Interviewer: The target is a PARP-type domain-containing protein from a Candidatus Rokubacteria bacterium: MRLACVRSPVATCEATMNQESLRLLIRHKIQDGRLPHDSLTRVWSTASDGETCDACDTILAKDQMLMEGMTLAPGRKPLQLHVRCFQVWDHERRTA

The starting binder is a nanobody: ELQLVESGGGLVQAGGSLTVSCAASGFTFSIYFMGWSRQAPGKERELVAMIFTDGSTFYADTVEGRFTISRDNAKNTLYLQMNSLKPEDTAMYYCVAAKEGPDGLISLSSGYWGQGTQVTVSG

Folding the sequences together gives this model.
Amino acid sequence: MRLACVRSPVATCEATMNQESLRLLIRHKIQDGRLPHDSLTRVWSTASDGETCDACDTILAKDQMLMEGMTLAPGRKPLQLHVRCFQVWDHERRTA
Amino acid sequence: ELQLVESGGGLVQAGGSLTVSCAASGFTFSIYFMGWSRQAPGKERELVAMIFTDGSTFYADTVEGRFTISRDNAKNTLYLQMNSLKPEDTAMYYCVAAKEGPDGLISLSSGYWGQGTQVTVSG
């Protein structure tokens, strides 16, 4: 009875496989500079209005919780992520 | 309806410690992503700490190593232990909760915010 804990409605019931693919994508993006290695200078949340997640490249539906953070590079727009993608990014940047 | 009530704020000297609490009522607490945000006068609100439904945590760099977020699902209570407090930590501290949907996405329409508790660090 762990259906709610591991199940993603995205496409497959194999959350481990989907999570591994997301993890590897995020790790590659950190390695090639598309996502920051460093922590963010300020983090906040807001309601999404169709933004594209910088991690998984899919759209946040209207009114989903959007995680935003300022990077160390001045002049860049805030990093914008799904909450789950933010969680994975924070983990991978610390272990990569 | 989920209600959030923060408590435990107060005046403390720099270098001191303080624990703020957030009591939740109305719904099953364990399926909520929880966090603490703060807002100093004239400043933007910022996220301080988060605890996810799987128990993993996030801390803003400015508080990492000094603050500890925890939850007691049996008591429906979220805590923030603040150590080595600095004048820069002076702010209204807010508890936030948002429900994770079955698709793993979090909607702000299911999110909740408390009224806040003031922490003032004099130094």

Where do they meet?

Designer: The nanobody's CDR2 loop faces a target helix bearing Val83, Phe86 and Gln87. CDR3 lies along the target strand from Asp63 to Met65, and the framework meets another strand around target Val43. Numbering is sequential along each chain, with no antibody scheme. All structures and outcomes here are computed predictions, untested by experiment.

Interviewer: Call the best binder so far the template. Rank glutamate 100 to tyrosine plus leucine 108 to methionine against it: which binds more strongly?

Designer: Neither; they are predicted to be equivalent. In CDR3, Met108 keeps leucine's packing against target Thr46, Ala47 and Met65 and its backbone hydrogen bond to Asp63. Tyr100 loses a glancing contact with target Arg84. Extra packing by binder Leu47 and Met50 brings no clear benefit, so the template stays.

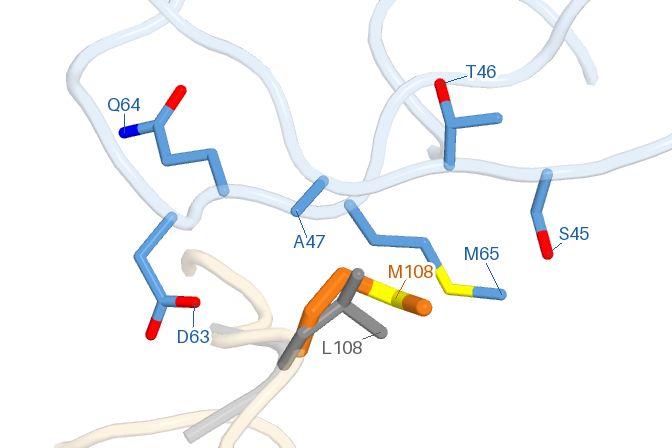
Leucine 108 to methionine, with the old side chain gray, the new one orange, and target residues including Thr46, Ala47 and Met65 blue. Only one of the repeated predictions is pictured each time, with dashes for its possible hydrogen bonds; a bond that most other predictions lack is treated as absent in the text.

Interviewer: Is binding gained or reduced with phenylalanine 52 to isoleucine and phenylalanine 58 to tyrosine?

Designer: Greatly reduced, in the prediction. Both CDR2 rings cover the target helix, Phe52 against its Val83 and Gln87, Phe58 against its Phe86 and Asp90 and nearby Val43. The mutant cannot be placed reliably, so either the lost ring or the added hydroxyl could be responsible.

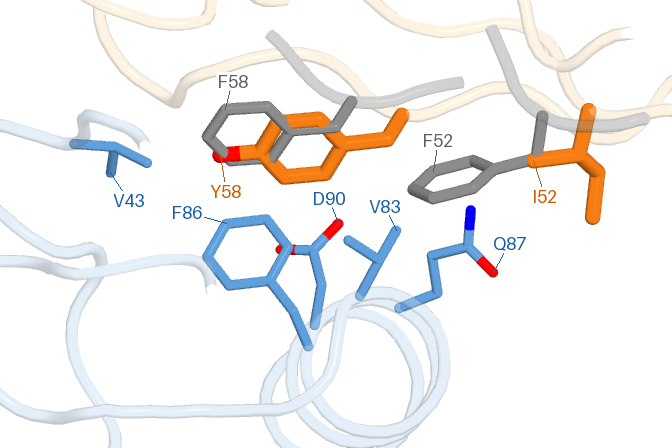
Phenylalanine 52 to isoleucine and phenylalanine 58 to tyrosine, beside target Val43, Val83, Phe86 and Gln87.

Interviewer: What do serine 56 to leucine and isoleucine 106 to phenylalanine do to the strength of the complex?

Designer: They are predicted to weaken it severely, leaving no dependable arrangement. Leucine cannot make the hydrogen bond from CDR2's Ser56 to target Gln87. In CDR3, Ile106 pairs backbones with target Met65 and fits against it and Val83, where a ring might be too bulky.

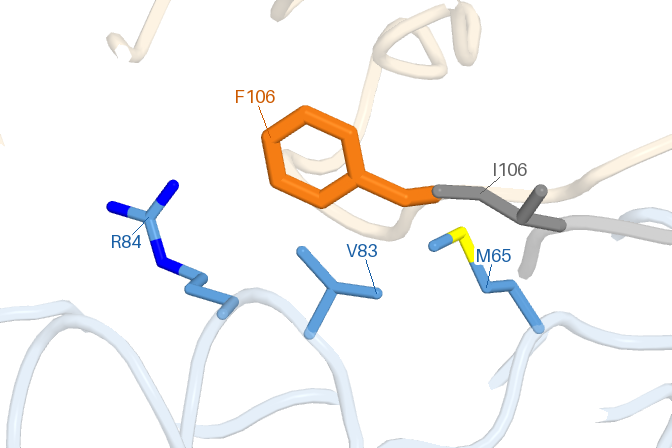
Isoleucine 106 to phenylalanine, near target Met65, Val83 and Arg84.

Interviewer: Which binds more strongly, the template or a mutant with methionine 50 to lysine and glycine 104 to glutamine?

Designer: The template, by a wide computed margin. Binder Met50 grazes target Met67 and Val83, while Gly104 makes no lasting contact. The mutant's position is uncertain, but lysine may bring charge into a greasy patch, or CDR3 may need glycine's flexibility.

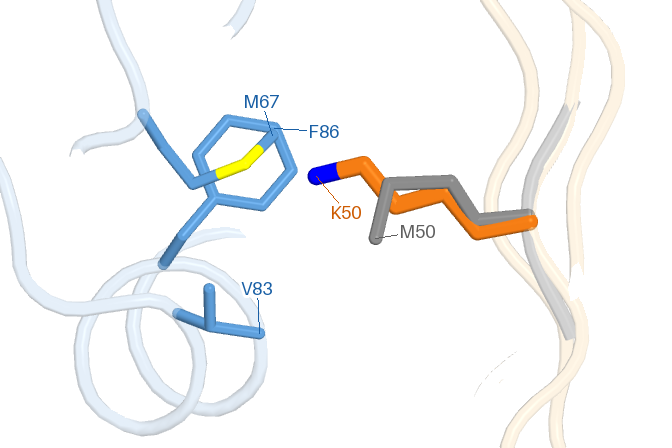
Methionine 50 to lysine, overlaid on the template's pose near target Met67, Val83 and Phe86.

Interviewer: Do proline 102 to tyrosine and leucine 105 to tyrosine raise or lower binding?

Designer: Neither; predicted binding is about the same, and the template stays. In CDR3, position 102 has no stable target contact either way, and Tyr105 rests against target Gln64 as leucine does. Binder Ile106 loses its packing with target Val83, without evident net cost.

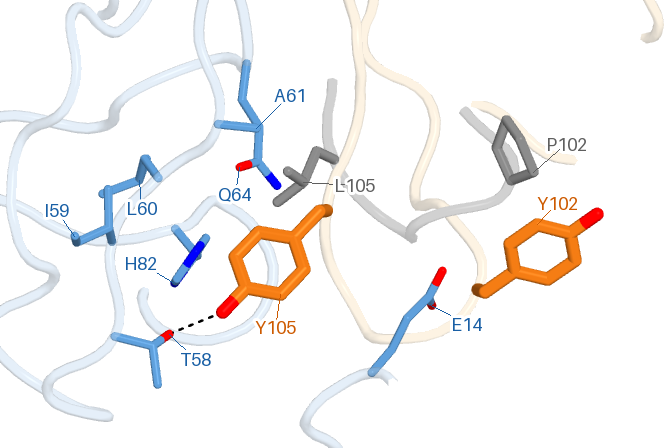
Proline 102 to tyrosine and leucine 105 to tyrosine, with target Ala61, Gln64 and His82.

Interviewer: How do serine 56 to threonine and leucine 108 to phenylalanine affect the complex?

Designer: They strengthen it in the prediction, and both enter the template. Thr56 keeps the hydrogen bond to target Gln87. Phe108 keeps leucine's contacts, perhaps covering target Thr46, Ala47 and Met65 more fully, while binder Ser107 and Ser109 gain hydrogen bonds to target Asp63. Neither replacement can take sole credit.

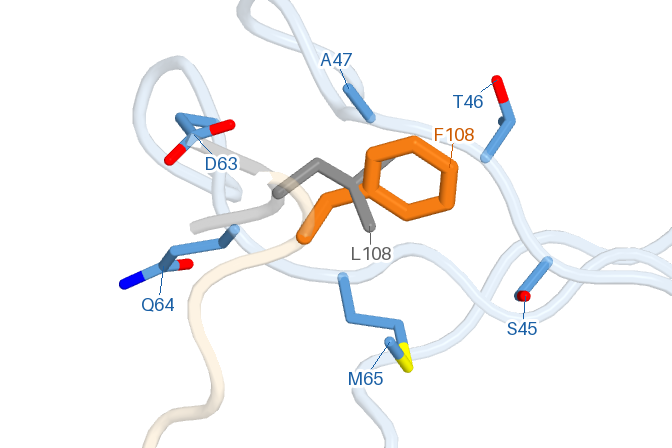
Leucine 108 to phenylalanine, beside target Thr46, Ala47, Asp63 and Met65.

Interviewer: Rank phenylalanine 52 to alanine plus leucine 105 to tyrosine against this template.

Designer: The template is predicted to bind far more strongly, and the mutant finds no convincing fit. Alanine removes the ring lying against target Val83 and Gln87. That seems the likelier cause, since the earlier mutant tolerates Tyr105 beside target Gln64.

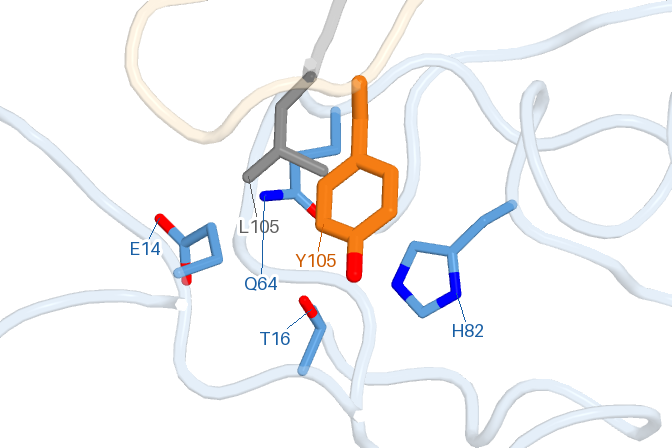
Leucine 105 to tyrosine, overlaid on the template's pose near target Gln64 and His82.

Interviewer: Is binding gained or reduced with aspartate 103 to glutamate and phenylalanine 108 to valine?

Designer: Reduced, as modelled. Val108 loses the ring's packing and the backbone bond to target Asp63, perhaps because it is too short, and Glu103 loses a faint contact with target Thr12. The binder shifts, forming a salt bridge from its Glu100 to target Arg84 but giving up packing at its Phe33, Phe58 and Asp61.

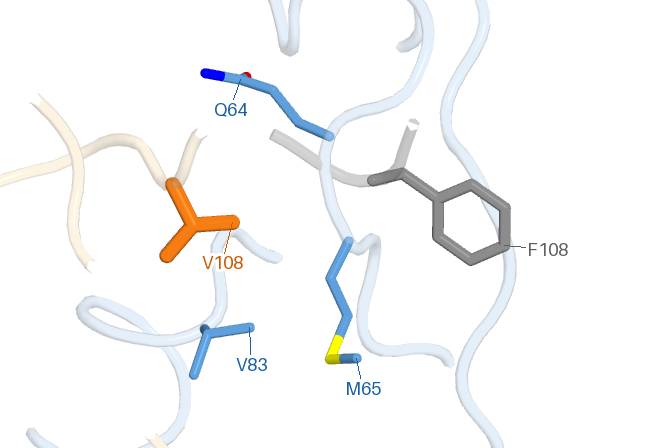
Phenylalanine 108 to valine, with the template overlaid on the mutant's pose near target Gln64, Met65 and Val83.

Interviewer: What do phenylalanine 58 to histidine and aspartate 103 to arginine do to the complex?

Designer: They weaken it sharply in the prediction, and the new contacts are uncertain. Histidine is smaller and more polar than phenylalanine, so it may suit target Val43 and Phe86 poorly. Binder Asp103 hardly reaches the target, though reversing its charge could also matter.

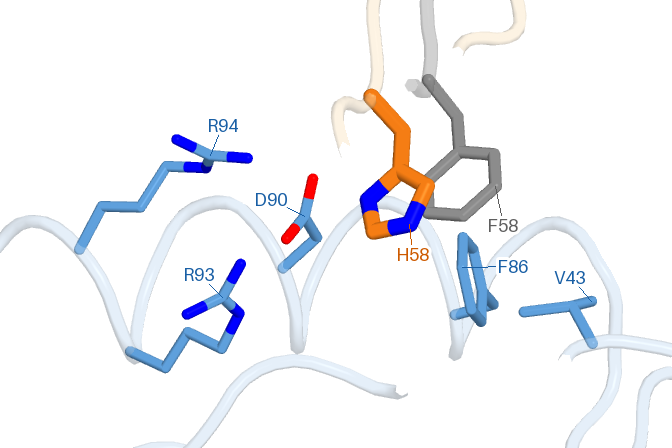
Phenylalanine 58 to histidine, beside target Val43, Phe86 and Asp90.

Interviewer: Which is stronger, the template or phenylalanine 52 to leucine with phenylalanine 108 to tyrosine?

Designer: The template is expected to be much stronger; the mutant has no trustworthy placement. Leucine stays hydrophobic but offers target Val83 and Gln87 no flat face. Tyrosine adds a hydroxyl that may be hard to accommodate near target Ala47 and Met65.

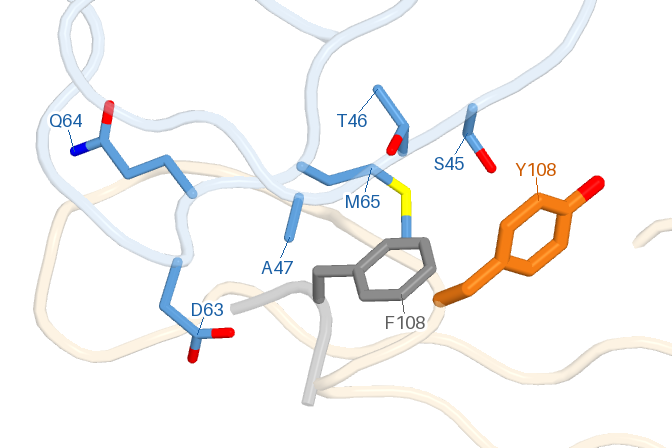
Phenylalanine 108 to tyrosine, overlaid on the template's pose near target Thr46, Ala47 and Met65.

Interviewer: Does binding rise or fall with phenylalanine 52 to isoleucine and leucine 105 to phenylalanine?

Designer: Predicted binding falls steeply, with no clear docking. Position 105, beside target Gln64, accepts a ring in an earlier mutant, so suspicion again rests on position 52, where branched isoleucine may fit the target helix poorly.

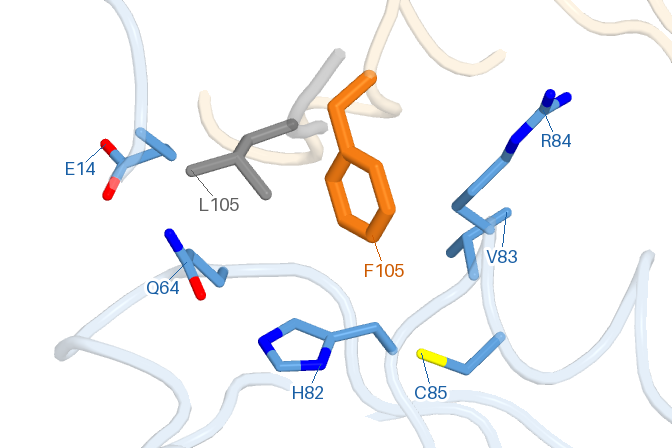
Leucine 105 to phenylalanine, overlaid on the template's pose near target Gln64, His82 and Val83.

Interviewer: What happens to the complex with phenylalanine 33 to leucine and serine 107 to arginine?

Designer: It is modelled as stronger, and both replacements carry forward. Leu33 in CDR1 keeps the ring's contact with target Met65. Arg107 trades serine's hydrogen bond to target Asp63 for packing against it. Their opposite charges may help, but the contacts alone do not explain the gain.

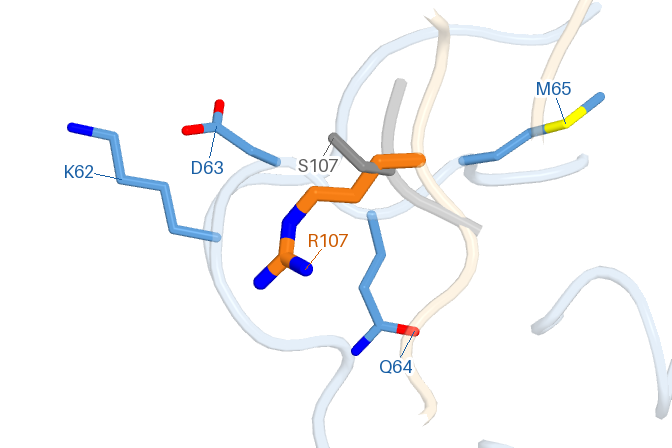
Serine 107 to arginine, beside target Lys62, Asp63 and Gln64.

Interviewer: How does glycine 104 to methionine plus arginine 107 to aspartate rank against that template?

Designer: Far below it in predicted binding, with its orientation unresolved. Aspartate would put a negative charge beside target Asp63, where repulsion is plausible. Binder Gly104 has no regular target partner, but replacing it could distort the loop.

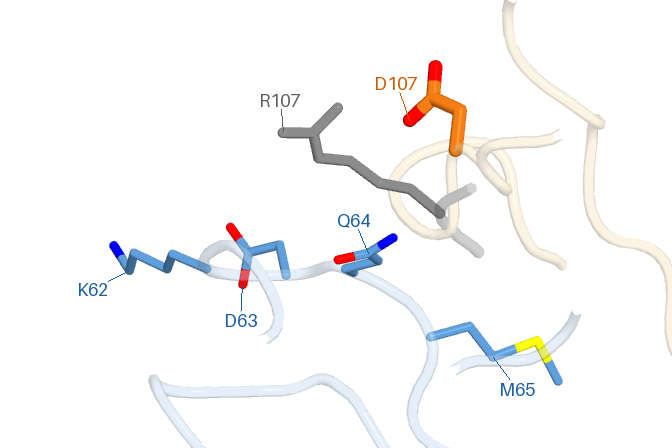
Arginine 107 to aspartate, beside target Lys62, Asp63 and Gln64.

Interviewer: Is binding gained or reduced with threonine 56 to valine and phenylalanine 58 to tyrosine?

Designer: Heavily reduced, by the prediction, and no reliable complex emerges. Valine has threonine's shape without the hydroxyl that bonds to target Gln87. Tyrosine adds a hydroxyl to the ring lying against target Val43 and Phe86. Either could upset the match of polar and nonpolar surfaces.

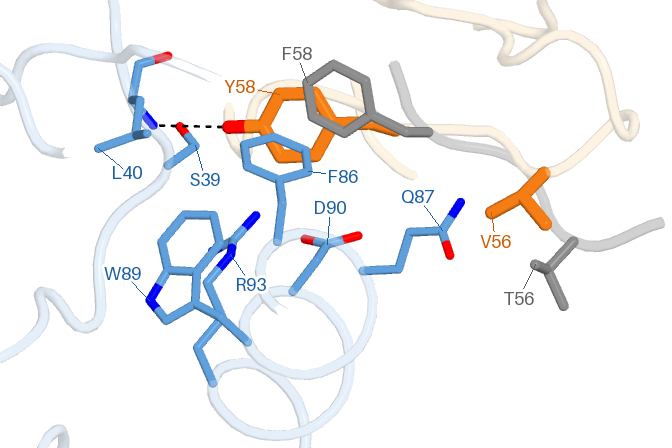
Threonine 56 to valine and phenylalanine 58 to tyrosine, near target Phe86, Gln87 and Asp90.

Interviewer: What do alanine 98 to serine and leucine 105 to threonine do to the strength of the complex?

Designer: Nothing notable is predicted, so the template stays. Ser98 in CDR3 only brushes target Met65, like alanine, and Thr105 keeps little of leucine's contact with target Gln64. Extra packing by binder Leu47 and Met50, and a salt bridge from Arg107 to target Asp63, may compensate.

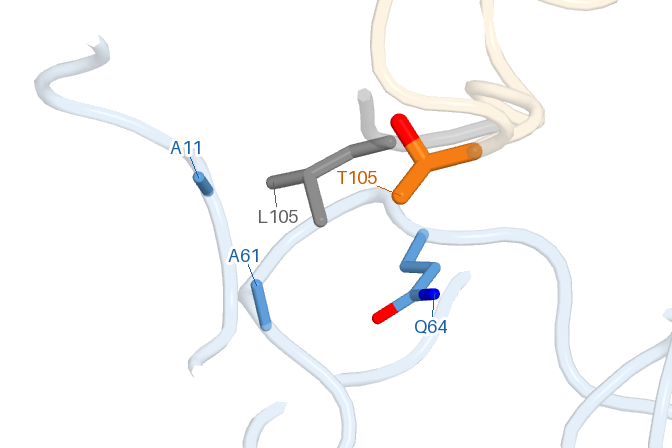
Leucine 105 to threonine, near target Ala11, Ala61 and Gln64.

Interviewer: Rank phenylalanine 52 to histidine plus phenylalanine 108 to leucine against the template.

Designer: The template's computed binding is far stronger, and the mutant's contacts cannot be trusted. Histidine keeps a ring but may be too polar beside target Val83. Leucine offers less surface to target Ser45, Thr46, Ala47 and Met65, though it fits that patch in the starting binder.

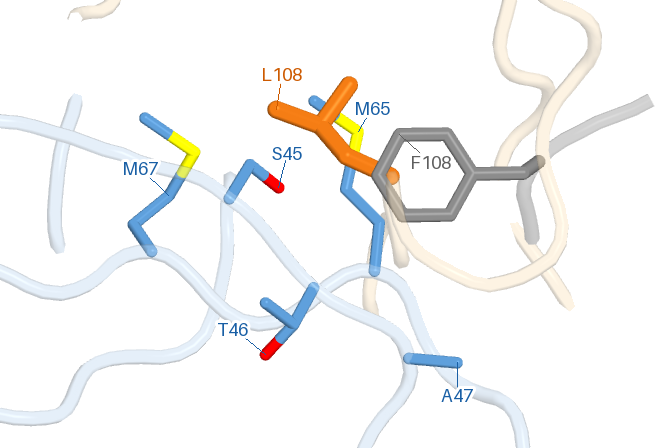
Phenylalanine 108 to leucine, overlaid on the template's pose near target Ser45, Thr46, Ala47 and Met65.

Interviewer: Is binding gained or reduced with threonine 56 to glutamine and leucine 105 to isoleucine?

Designer: Gained, in the prediction, and both are kept. The longer Gln56 retains the hydrogen bond to target Gln87, adds one to its backbone and lies against it. Ile105 preserves the packing with target Gln64. Binder Thr57, Tyr59 and Asp61 gain backbone hydrogen bonds to target Arg94, Ser39 and Leu40 respectively, while Asp61 loses its bond to Ser39. This suggests a role for glutamine, without isolating it.

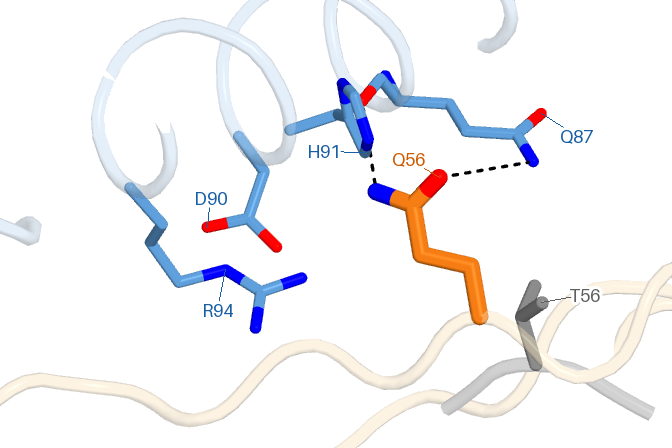
Threonine 56 to glutamine, beside target Gln87, Asp90, His91 and Arg94.

Interviewer: Which design is best overall?

Designer: That mutant, which is predicted to bind far more strongly than the start. It carries Leu33, Gln56, Ile105, Arg107 and Phe108: ELQLVESGGGLVQAGGSLTVSCAASGFTFSIYLMGWSRQAPGKERELVAMIFTDGQTFYADTVEGRFTISRDNAKNTLYLQMNSLKPEDTAMYYCVAAKEGPDGIIRFSSGYWGQGTQVTVSG

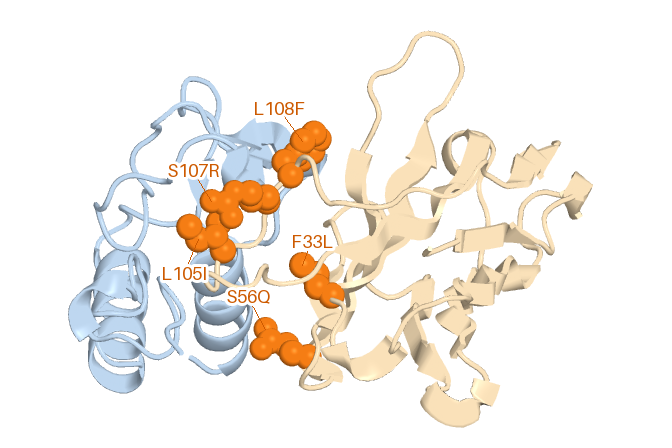
The whole final complex, with the target pale blue, the binder pale orange and side chains that differ from the start as orange spheres.

Interviewer: What does this target want from a binder?

Designer: Against the target helix, the predictions favor phenylalanines at binder positions 52 and 58, with a hydrogen-bonding side chain at 56, preferably glutamine, for target Gln87. In CDR3 they favor Ile106 and a large hydrophobic residue such as Phe108 around target Met65, with Arg107 beside target Asp63. Backbone pairing supports the interface, joining binder Leu47, Ile106 and Phe108 to target Val43, Met65 and Asp63 respectively. Binder position 105 is more forgiving.

They disfavor replacing either CDR2 phenylalanine, even conservatively, or giving up Gly104. They also argue against a nonpolar residue at binder position 56, lysine at 50, a ring at 106, aspartate at 107, and valine or tyrosine at 108. Because the replacements come in pairs, each single-position preference remains an inference.